Researcher: The target is Holliday junction resolvase RecU from Pseudomonadota: MRNTGKPTERMFEGSIDALGKQGYYYRIKDAAAIKGLTGRVGTGVDATPSDYICAVKGTTFFCEVKSTQHATLFEFKMLQKGQNAHGKRIIAAGGNYLVMIHRMLTDEWFLVAKKTLVDHETATGRKSITWEELGTFRCTVEKTPAGTRPRW

The starting nanobody, numbered sequentially along its chain, is: QVQLQESGGGLVQAGGSLRLSCAASERIDGIVYVGWFRQAPGREREFLAQIMWSLGVKYYAESVKDRTTISRDNAKNTVYLEMNNLNADDTGIYFCAASRRYYGYKAEGYDYWGQGTQVTVSS

In silico complex, binder last:
């Protein structure tokens, strides 16, 4: 269930909407949403490449948007295995693939290239990254009545 | 081979501004981030700002975000740092760095380093 991620997605979308004509997002429907729309029982539907396709200030990218209440780190298990496979291929093809991470306890936002997380895992053998290690990827934020959102 | 050269350092009056440039060679293969760091005597290198090369997304250390601007000129392979309202604590060697592969954290995530440029803030 993504109940805890629903406000995160609205704040992310709002951050792009604030760019007006310089921002575009398209939310990619997951397999569960597709099955619900067609009324057909799920056969093996391939994982979507990411949560969003975005265009911001002239650059197009795939983006995963994740949130967590973990006190000290972001766990790589939050990144879906199927999306990881697509991400690897997109990166290898020279495409742009980003991960937007919402630290819910502090209402902070981090924007990191997926390649960065892959390289971190490869170099360290760890399946997580601490909030301190992500510190250099902390976004500038806008405050709204509903909380913070990243500024592009 | 990526070569980074900082310029624009020197003596600055307290309350003044610094404007630094970092020129990069044309042989940037797979650069993801370019950043600015500084180092005061006897201290570790401190992260100031970085820019994601492909998208131009800008990041700032919390301690300097209100008075710091990072920018780039893709045509010149150049990254700039501007910092306002300088004080004596801003004295140090300012380094440009580039990351092709990010591992570790802060300075450890950067593969290529310039030689540094001294900034000295007079009281």
């Amino acid at each position: 269930m993504r109940n805890t991620g629903k406000p995160t997605e609205r704040m992310f979308e709002g951050s792009i909407d604030a760019l007006g004509k310089q921002g575009y997002y398209y939310r990619i429907k997951d397999a569960a949403a597709i099955k619900g729309l067609t009324g057909r029982v799920g056969t093996g539907v391939d994982a979507t490449p990411s949560d969003y396709i975005c265009a911001v200030k002239g650059t197009t990218f795939f983006c995963e948007v994740k949130s967590t209440q973990h006190a000290t780190l972001f766990e790589f298990k939050m990144l879906q295995k199927g999306q990881n496979a697509h991400g690897k291929r997109i990166i290898a093809a020279g495409g742009n693939y980003l991960v937007m991470i919402h630290r819910m306890l502090t209402d902070e936002w981090f924007l990191v290239a997926k390649k960065t997380l892959v390289d971190h895992e490869t170099a360290t053998g760890r399946k997580s990254i601490t909030w301190e290690e992500l510190g250099t990827f902390r976004c500038t934020v806008e405050k709204t009545p509903a909380g913070t959102r990243p500024r592009w | 081979q990526v070569q980074l050269q900082e310029s624009g350092g020197g003596l600055v009056q307290a309350g003044g501004s610094l404007r630094l440039s970092c020129a990069a060679s044309e042989r940037i293969d797979g650069i993801v981030y370019v950043g600015w760091f500084r180092q005061a005597p006897g201290r570790e290198r401190e992260f100031l700002a970085q820019i994601m090369w492909s998208l131009g997304v800008k990041y700032y250390a919390e301690s300097v975000k209100d008075r710091t601007t990072i920018s780039r000129d893709n045509a010149k392979n150049t990254v700039y740092l501007e910092m306002n309202n300088l004080n004596a604590d801003d004295t140090g060697i300012y380094f440009c760095a580039a990351s092709r592969r990010y591992y570790g954290y802060k300075a450890e995530g950067y593969d290529y380093w310039g030689q540094g440029t001294q900034v000295t803030v007079s009281s």

Modeller: All structures and binding effects here come from computation rather than measurement.

Researcher: What does R101D/Y105H do in the binder's CDR3?

Modeller: This variant is expected to be a far weaker binder than the start. Binder R101 grazes target K115, D119 and T122, while Y105 rests against target E132 and E133. The variant has no reliable placement, so neither replacement can be singled out.

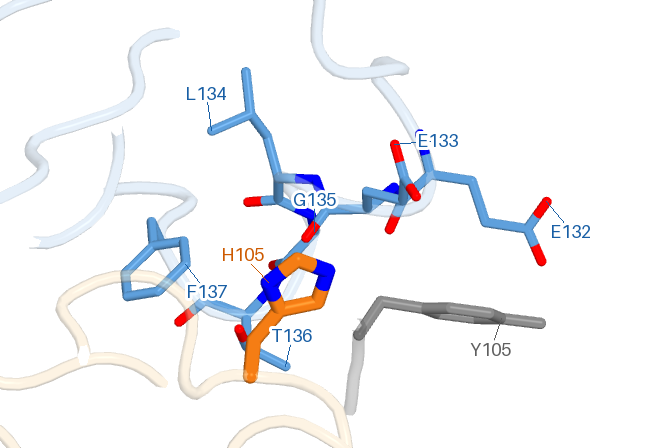
Y105H is overlaid on the earlier pose near target E132 and E133, with the old side chain gray, the new one orange and target residues blue. Throughout, dashed lines are the polar contacts of just the one model drawn; some don't hold up in repeat predictions, and the text doesn't count them.

Researcher: And R101G alone?

Modeller: It is expected to be a stronger binder and becomes the best design so far. Glycine only brushes target K115, T116 and D119, and binder Y102 loses its packing against target T116. Removing a positive charge near target K115, or freeing the loop, may help.

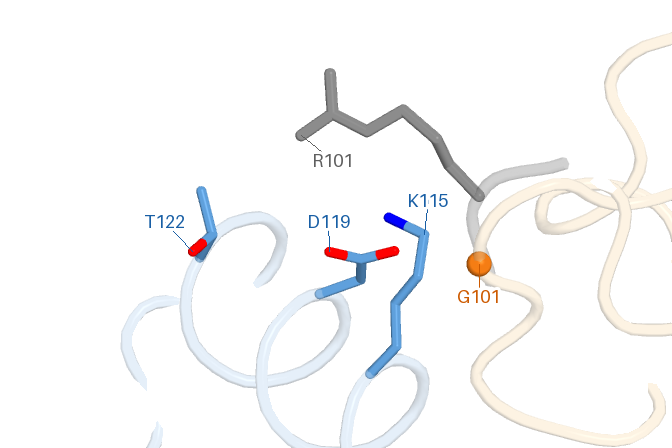
R101G is shown with target K115, D119 and T122.

Researcher: What about adding M52L/S54G in CDR2?

Modeller: A much weaker binder is expected. Binder M52 lies against target L98, and the S54 backbone hydrogen-bonds to target T59. The new contacts cannot be assigned confidently. Branched leucine might fit poorly, or glycine might loosen the loop.

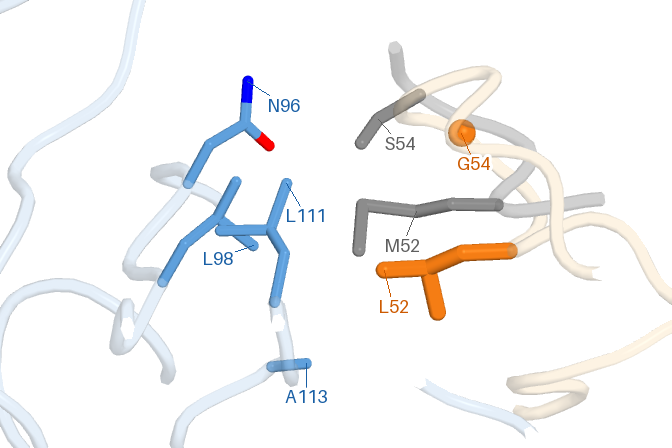
M52L/S54G is shown with target N96, L98 and L111.

Researcher: How does V57L/Y59P fare?

Modeller: It is expected to bind far more weakly. Binder V57 touches target L111, while Y59 hydrogen-bonds to that residue's backbone and contacts target T136 and F137. No dependable pose emerges. Proline cannot supply tyrosine's hydroxyl and may distort the backbone, though its effect is not isolated.

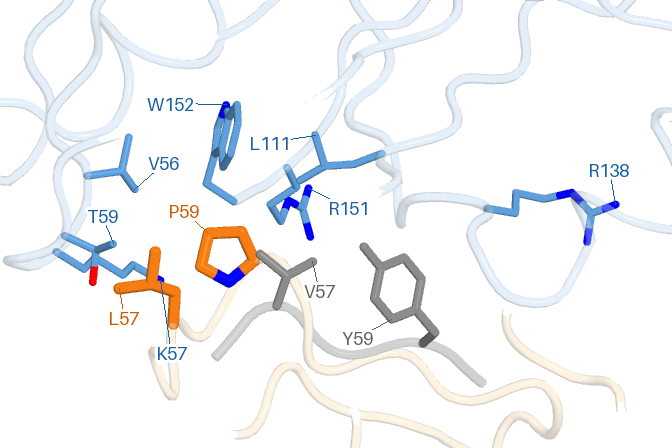
V57L/Y59P is overlaid on the earlier pose near target L111, R138 and W152.

Researcher: What happens with Y59T/R100M/Y102R?

Modeller: The prediction is a far weaker binder. Threonine at binder position 59 hydrogen-bonds to the target backbone at T136 and R138, but gives up the L111 bond and F137 packing. Binder M100 keeps the backbone bond to target K115, and R102 meets target D119. Losing the tyrosine at 59 may outweigh the new contacts, but any of the replacements could contribute.

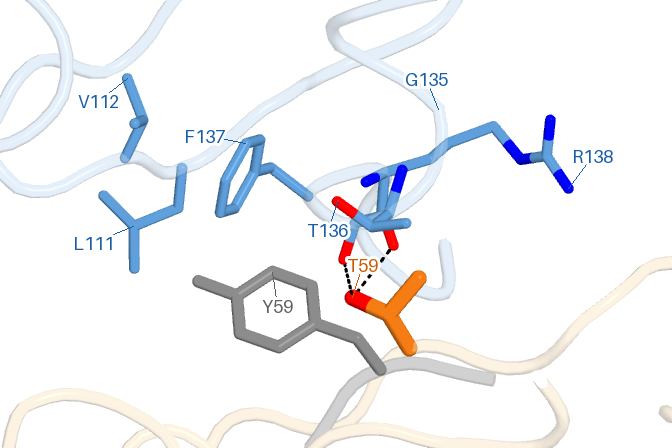
Y59T is shown with target L111, T136, F137 and R138.

Researcher: And S54W/L55Y/R100E?

Modeller: This is expected to be a much weaker binder. Beforehand, binder L55 nestles against target T59, F61 and L98, and the backbones of binder S54 and R100 bond to target T59 and K115, respectively. The variant's position is uncertain. Two bulky neighbouring rings might crowd CDR2, though the charge reversal could also matter.

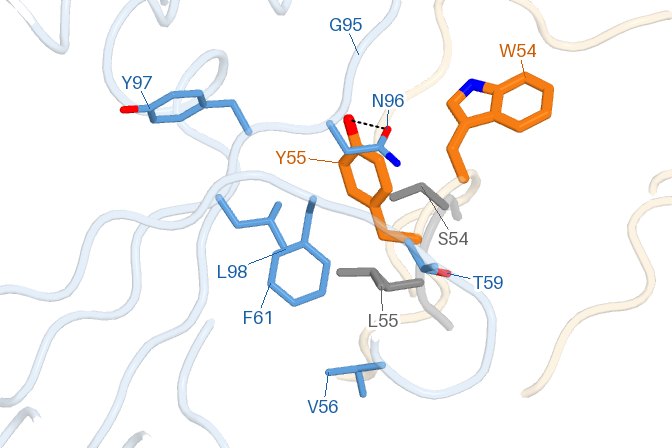
S54W/L55Y is shown with target T59, F61, N96 and L98.

Researcher: What does Y102L/Y103F give?

Modeller: It gives what is expected to be a far weaker binder. Binder Y102 only skims target T116, whereas leucine sits against target D119 and A123. Binder F103 keeps the tyrosine's contact with target H120 and adds T124. These added contacts do not explain the result.

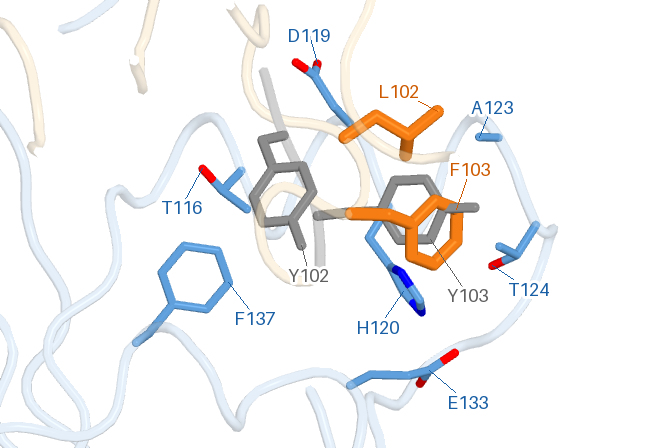
Y102L/Y103F is shown with target D119, H120, A123 and T124.

Researcher: How about V32D/V57Y/G109V?

Modeller: A stronger binder is expected, and all three join R101G in the best design so far. Where binder V32 made only glancing contacts, aspartate forms a salt bridge with target K115, despite the like charge of target D119 nearby. Binder Y57 retains the contact with target L111, reaches C139 and W152, and hydrogen-bonds to the R151 backbone. Binder position 109 has no persistent contact before or after.

Elsewhere, binder Q50 gains packing against target T136, binder Y59 trades T136 packing for L111, and binder S54 and Y105 lose backbone hydrogen bonds. The salt bridge and the larger ring are both plausible contributors, but this variant cannot separate them.

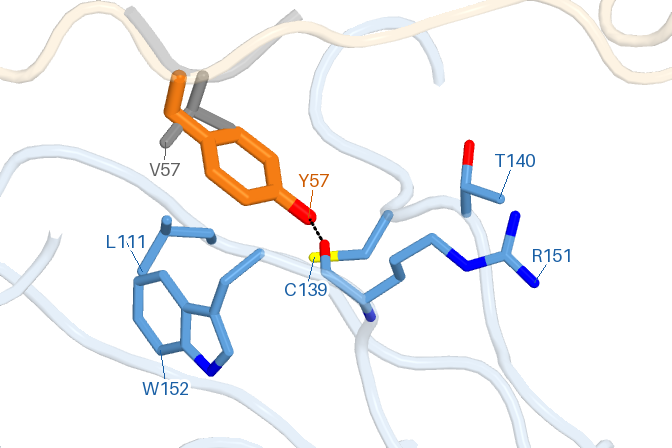
V57Y is shown with target L111, C139, R151 and W152.

Researcher: What is the effect of Y33V in CDR1?

Modeller: The variant is expected to be a far weaker binder. Binder Y33 hydrogen-bonds to target T116 and the A113 backbone, and leans on F137. With valine, no trustworthy pose is found. It lacks both the reach and the hydroxyl, which suggests that this tyrosine is an anchor.

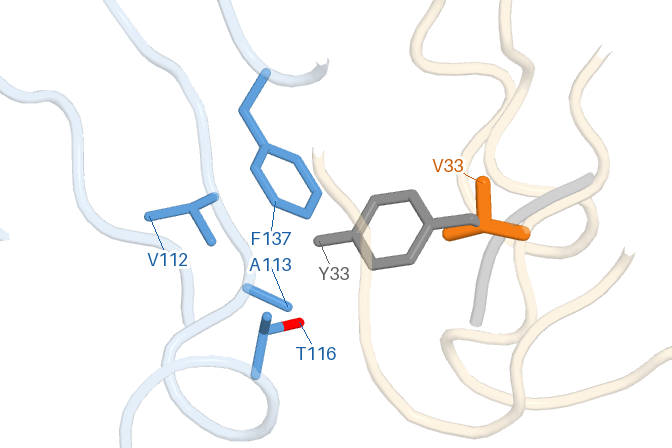
Y33V is overlaid on the earlier pose near target A113, T116 and F137.

Researcher: And L55I in CDR2?

Modeller: That is expected to make a stronger binder, and it is carried forward. In the best design so far, leucine contacts target T59 and F61. Isoleucine keeps both and adds N96 and L98. Branching closer to the backbone seems to suit this largely hydrophobic strand surface, with no extra bulk.

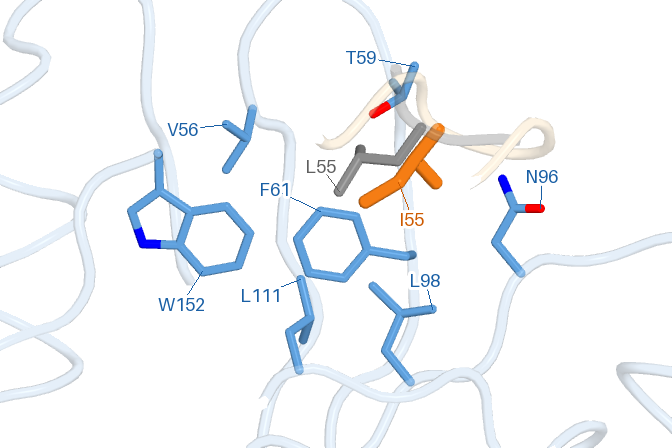
L55I is shown with target T59, F61, N96 and L98.

Researcher: What does Y102F do?

Modeller: Predicted binding is about the same, so the replacement is not kept. Binder Y102 rests on target A123, while phenylalanine just grazes target D119. The hydroxyl appears to contribute little.

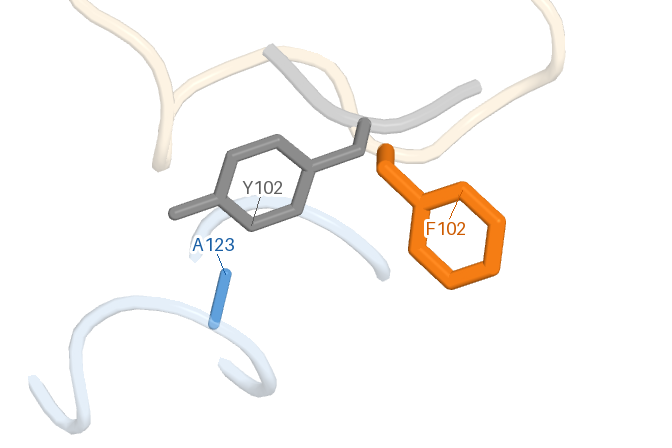
Y102F is shown with target A123.

Researcher: How does Q50F in CDR2 turn out?

Modeller: A far weaker binder is expected. Binder Q50 hydrogen-bonds to the backbone of target T136, and the variant cannot be placed with confidence. A phenyl ring cannot make that bond and may be too bulky for the space.

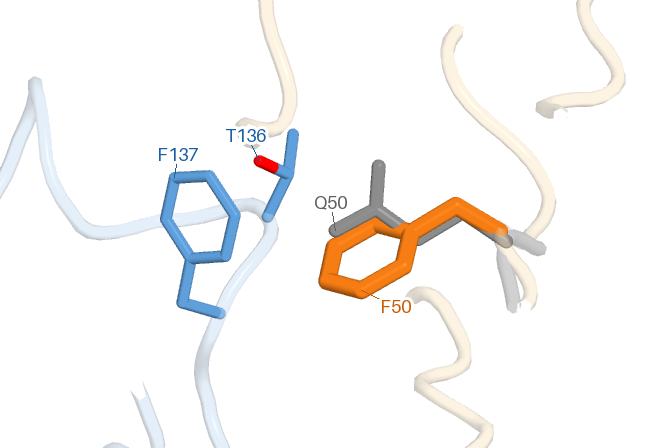
Q50F is overlaid on the earlier pose near target T136 and F137.

Researcher: What about Y103M/G104L?

Modeller: It is expected to be a comparable binder, and the best design so far stands. Binder Y103 brushes target H120, and methionine lightly touches D119, H120 and A123. Binder G104 has faint contacts with target H120 and E133, while leucine has no lasting ones. Exchanging such marginal contacts probably matters little.

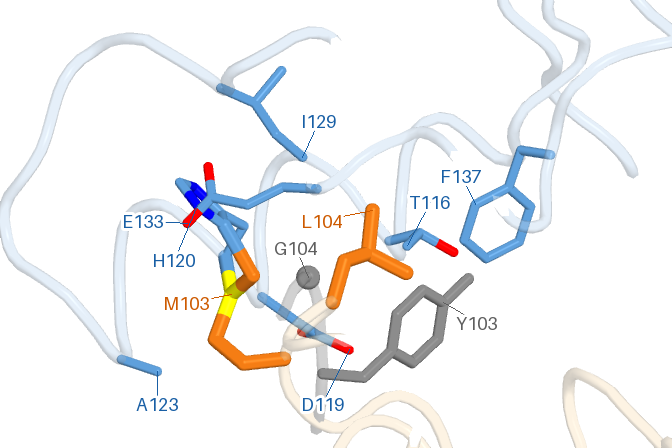
Y103M/G104L is shown with target D119, H120, A123 and E133.

Researcher: And Y102F/Y105K?

Modeller: This pair is expected to yield a stronger binder, and both replacements are kept. Binder Y102 lay against target A123 and Y105 skimmed target E133, yet neither new residue holds a steady contact. Binder Q50 gains a further hydrogen bond to target T136. Since Y102F alone changes little, the benefit probably involves Y105K, alone or in combination. Lysine might suit the acidic target E132 and E133 from a distance, but no salt bridge appears.

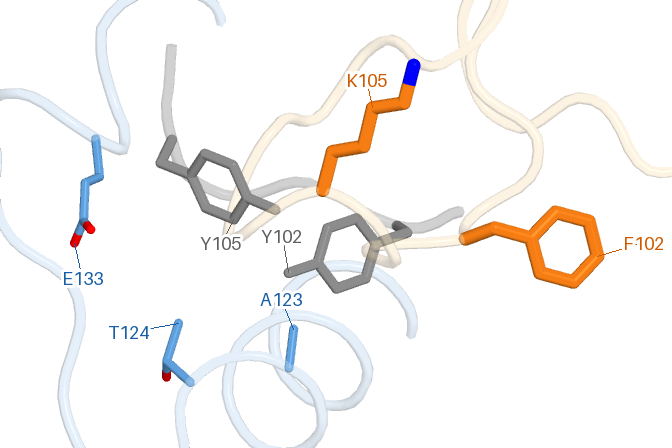
Y102F/Y105K is shown with target A123, T124 and E133.

Researcher: What happens with Y57H?

Modeller: It is expected to be a much weaker binder. Histidine still meets target L111 and C139, but loses W152 and the bond to the R151 backbone. Binder D32 also loses packing against target K115, and binder Y33 and Q50 lose hydrogen bonds to target T116 and T136, respectively. The shorter side chain may unsettle the wider interface.

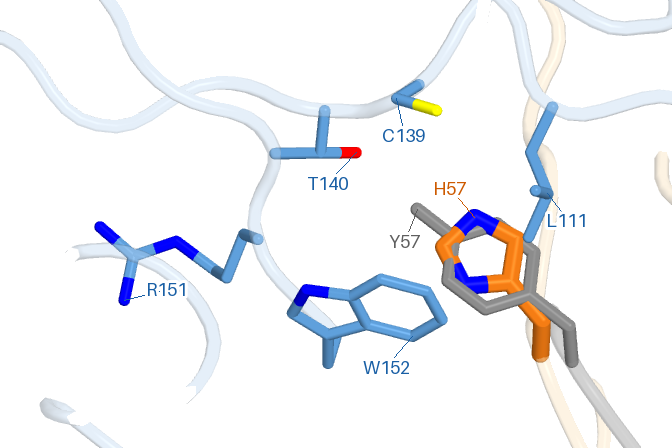
Y57H is shown with target L111, C139, R151 and W152.

Researcher: And Y57I?

Modeller: A weaker binder is expected, though the drop is smaller than with histidine. Of tyrosine's target partners, isoleucine keeps only L111. Binder I55 gains a backbone bond to target T59 but loses F61, and binder M52 loses target V112. Both replacements at 57 suggest that tyrosine's reach and hydroxyl matter, although its lost contacts alone do not explain why histidine fares worse.

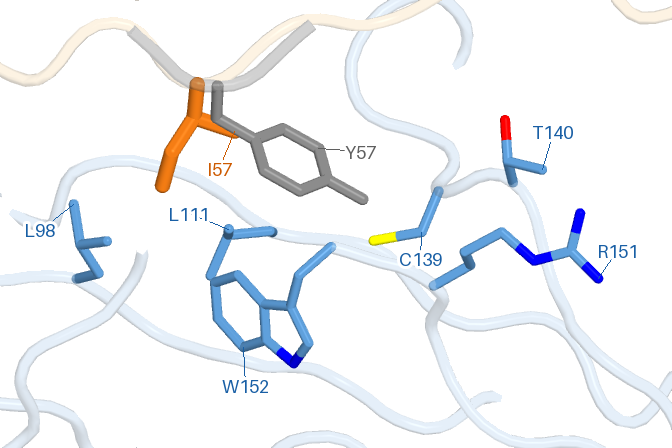
Y57I is shown with target L111, C139, R151 and W152.

Researcher: Which design is best overall?

Modeller: The one carrying V32D/L55I/V57Y/R101G/Y102F/Y105K/G109V, which is expected to be a far stronger binder than the start and has a confidently predicted interface. Its sequence is: QVQLQESGGGLVQAGGSLRLSCAASERIDGIDYVGWFRQAPGREREFLAQIMWSIGYKYYAESVKDRTTISRDNAKNTVYLEMNNLNADDTGIYFCAASRGFYGKKAEVYDYWGQGTQVTVSS

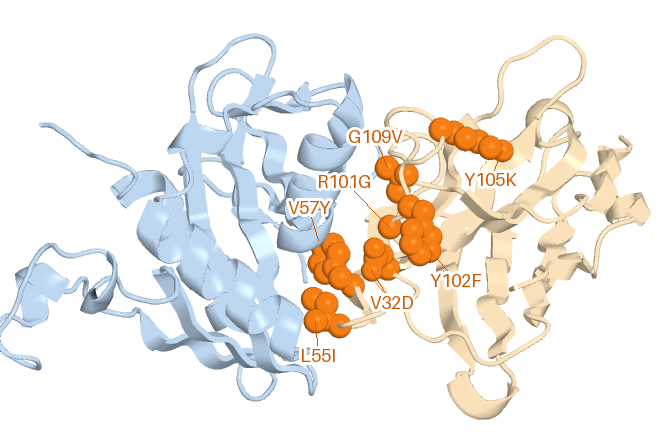
The final complex shows the target in pale blue and the binder in pale orange, with side chains that differ from the start as orange spheres.

Researcher: What does this target want from a binder?

Modeller: The predictions favor tyrosines that combine packing with hydrogen bonds to the target's backbone. Binder Y33 bonds to target A113 and T116 and lies against F137. Binder Y57 bonds to target R151 and covers L111, C139 and W152. Binder Y59 bonds to target L111 and contacts F137.

They also favor medium-sized hydrophobic side chains on the target's strands, with binder M52 against L98, L111 and V112, and binder I55 against T59, F61, N96 and L98. Polar binder Q50 bonds to target T136, which framework F47 also touches, and acidic binder D32 pairs with target K115. CDR3 makes lighter contact, through Y103 on target D119 and V109 on target F137, with glycine favored at 101 and probably lysine at 105.

The predictions argue against shrinking the tyrosines at binder positions 33 and 57 or putting phenylalanine at 50. Less directly, because those replacements come in combinations, they discourage replacing binder Y59 or adding bulky rings at 54 and 55.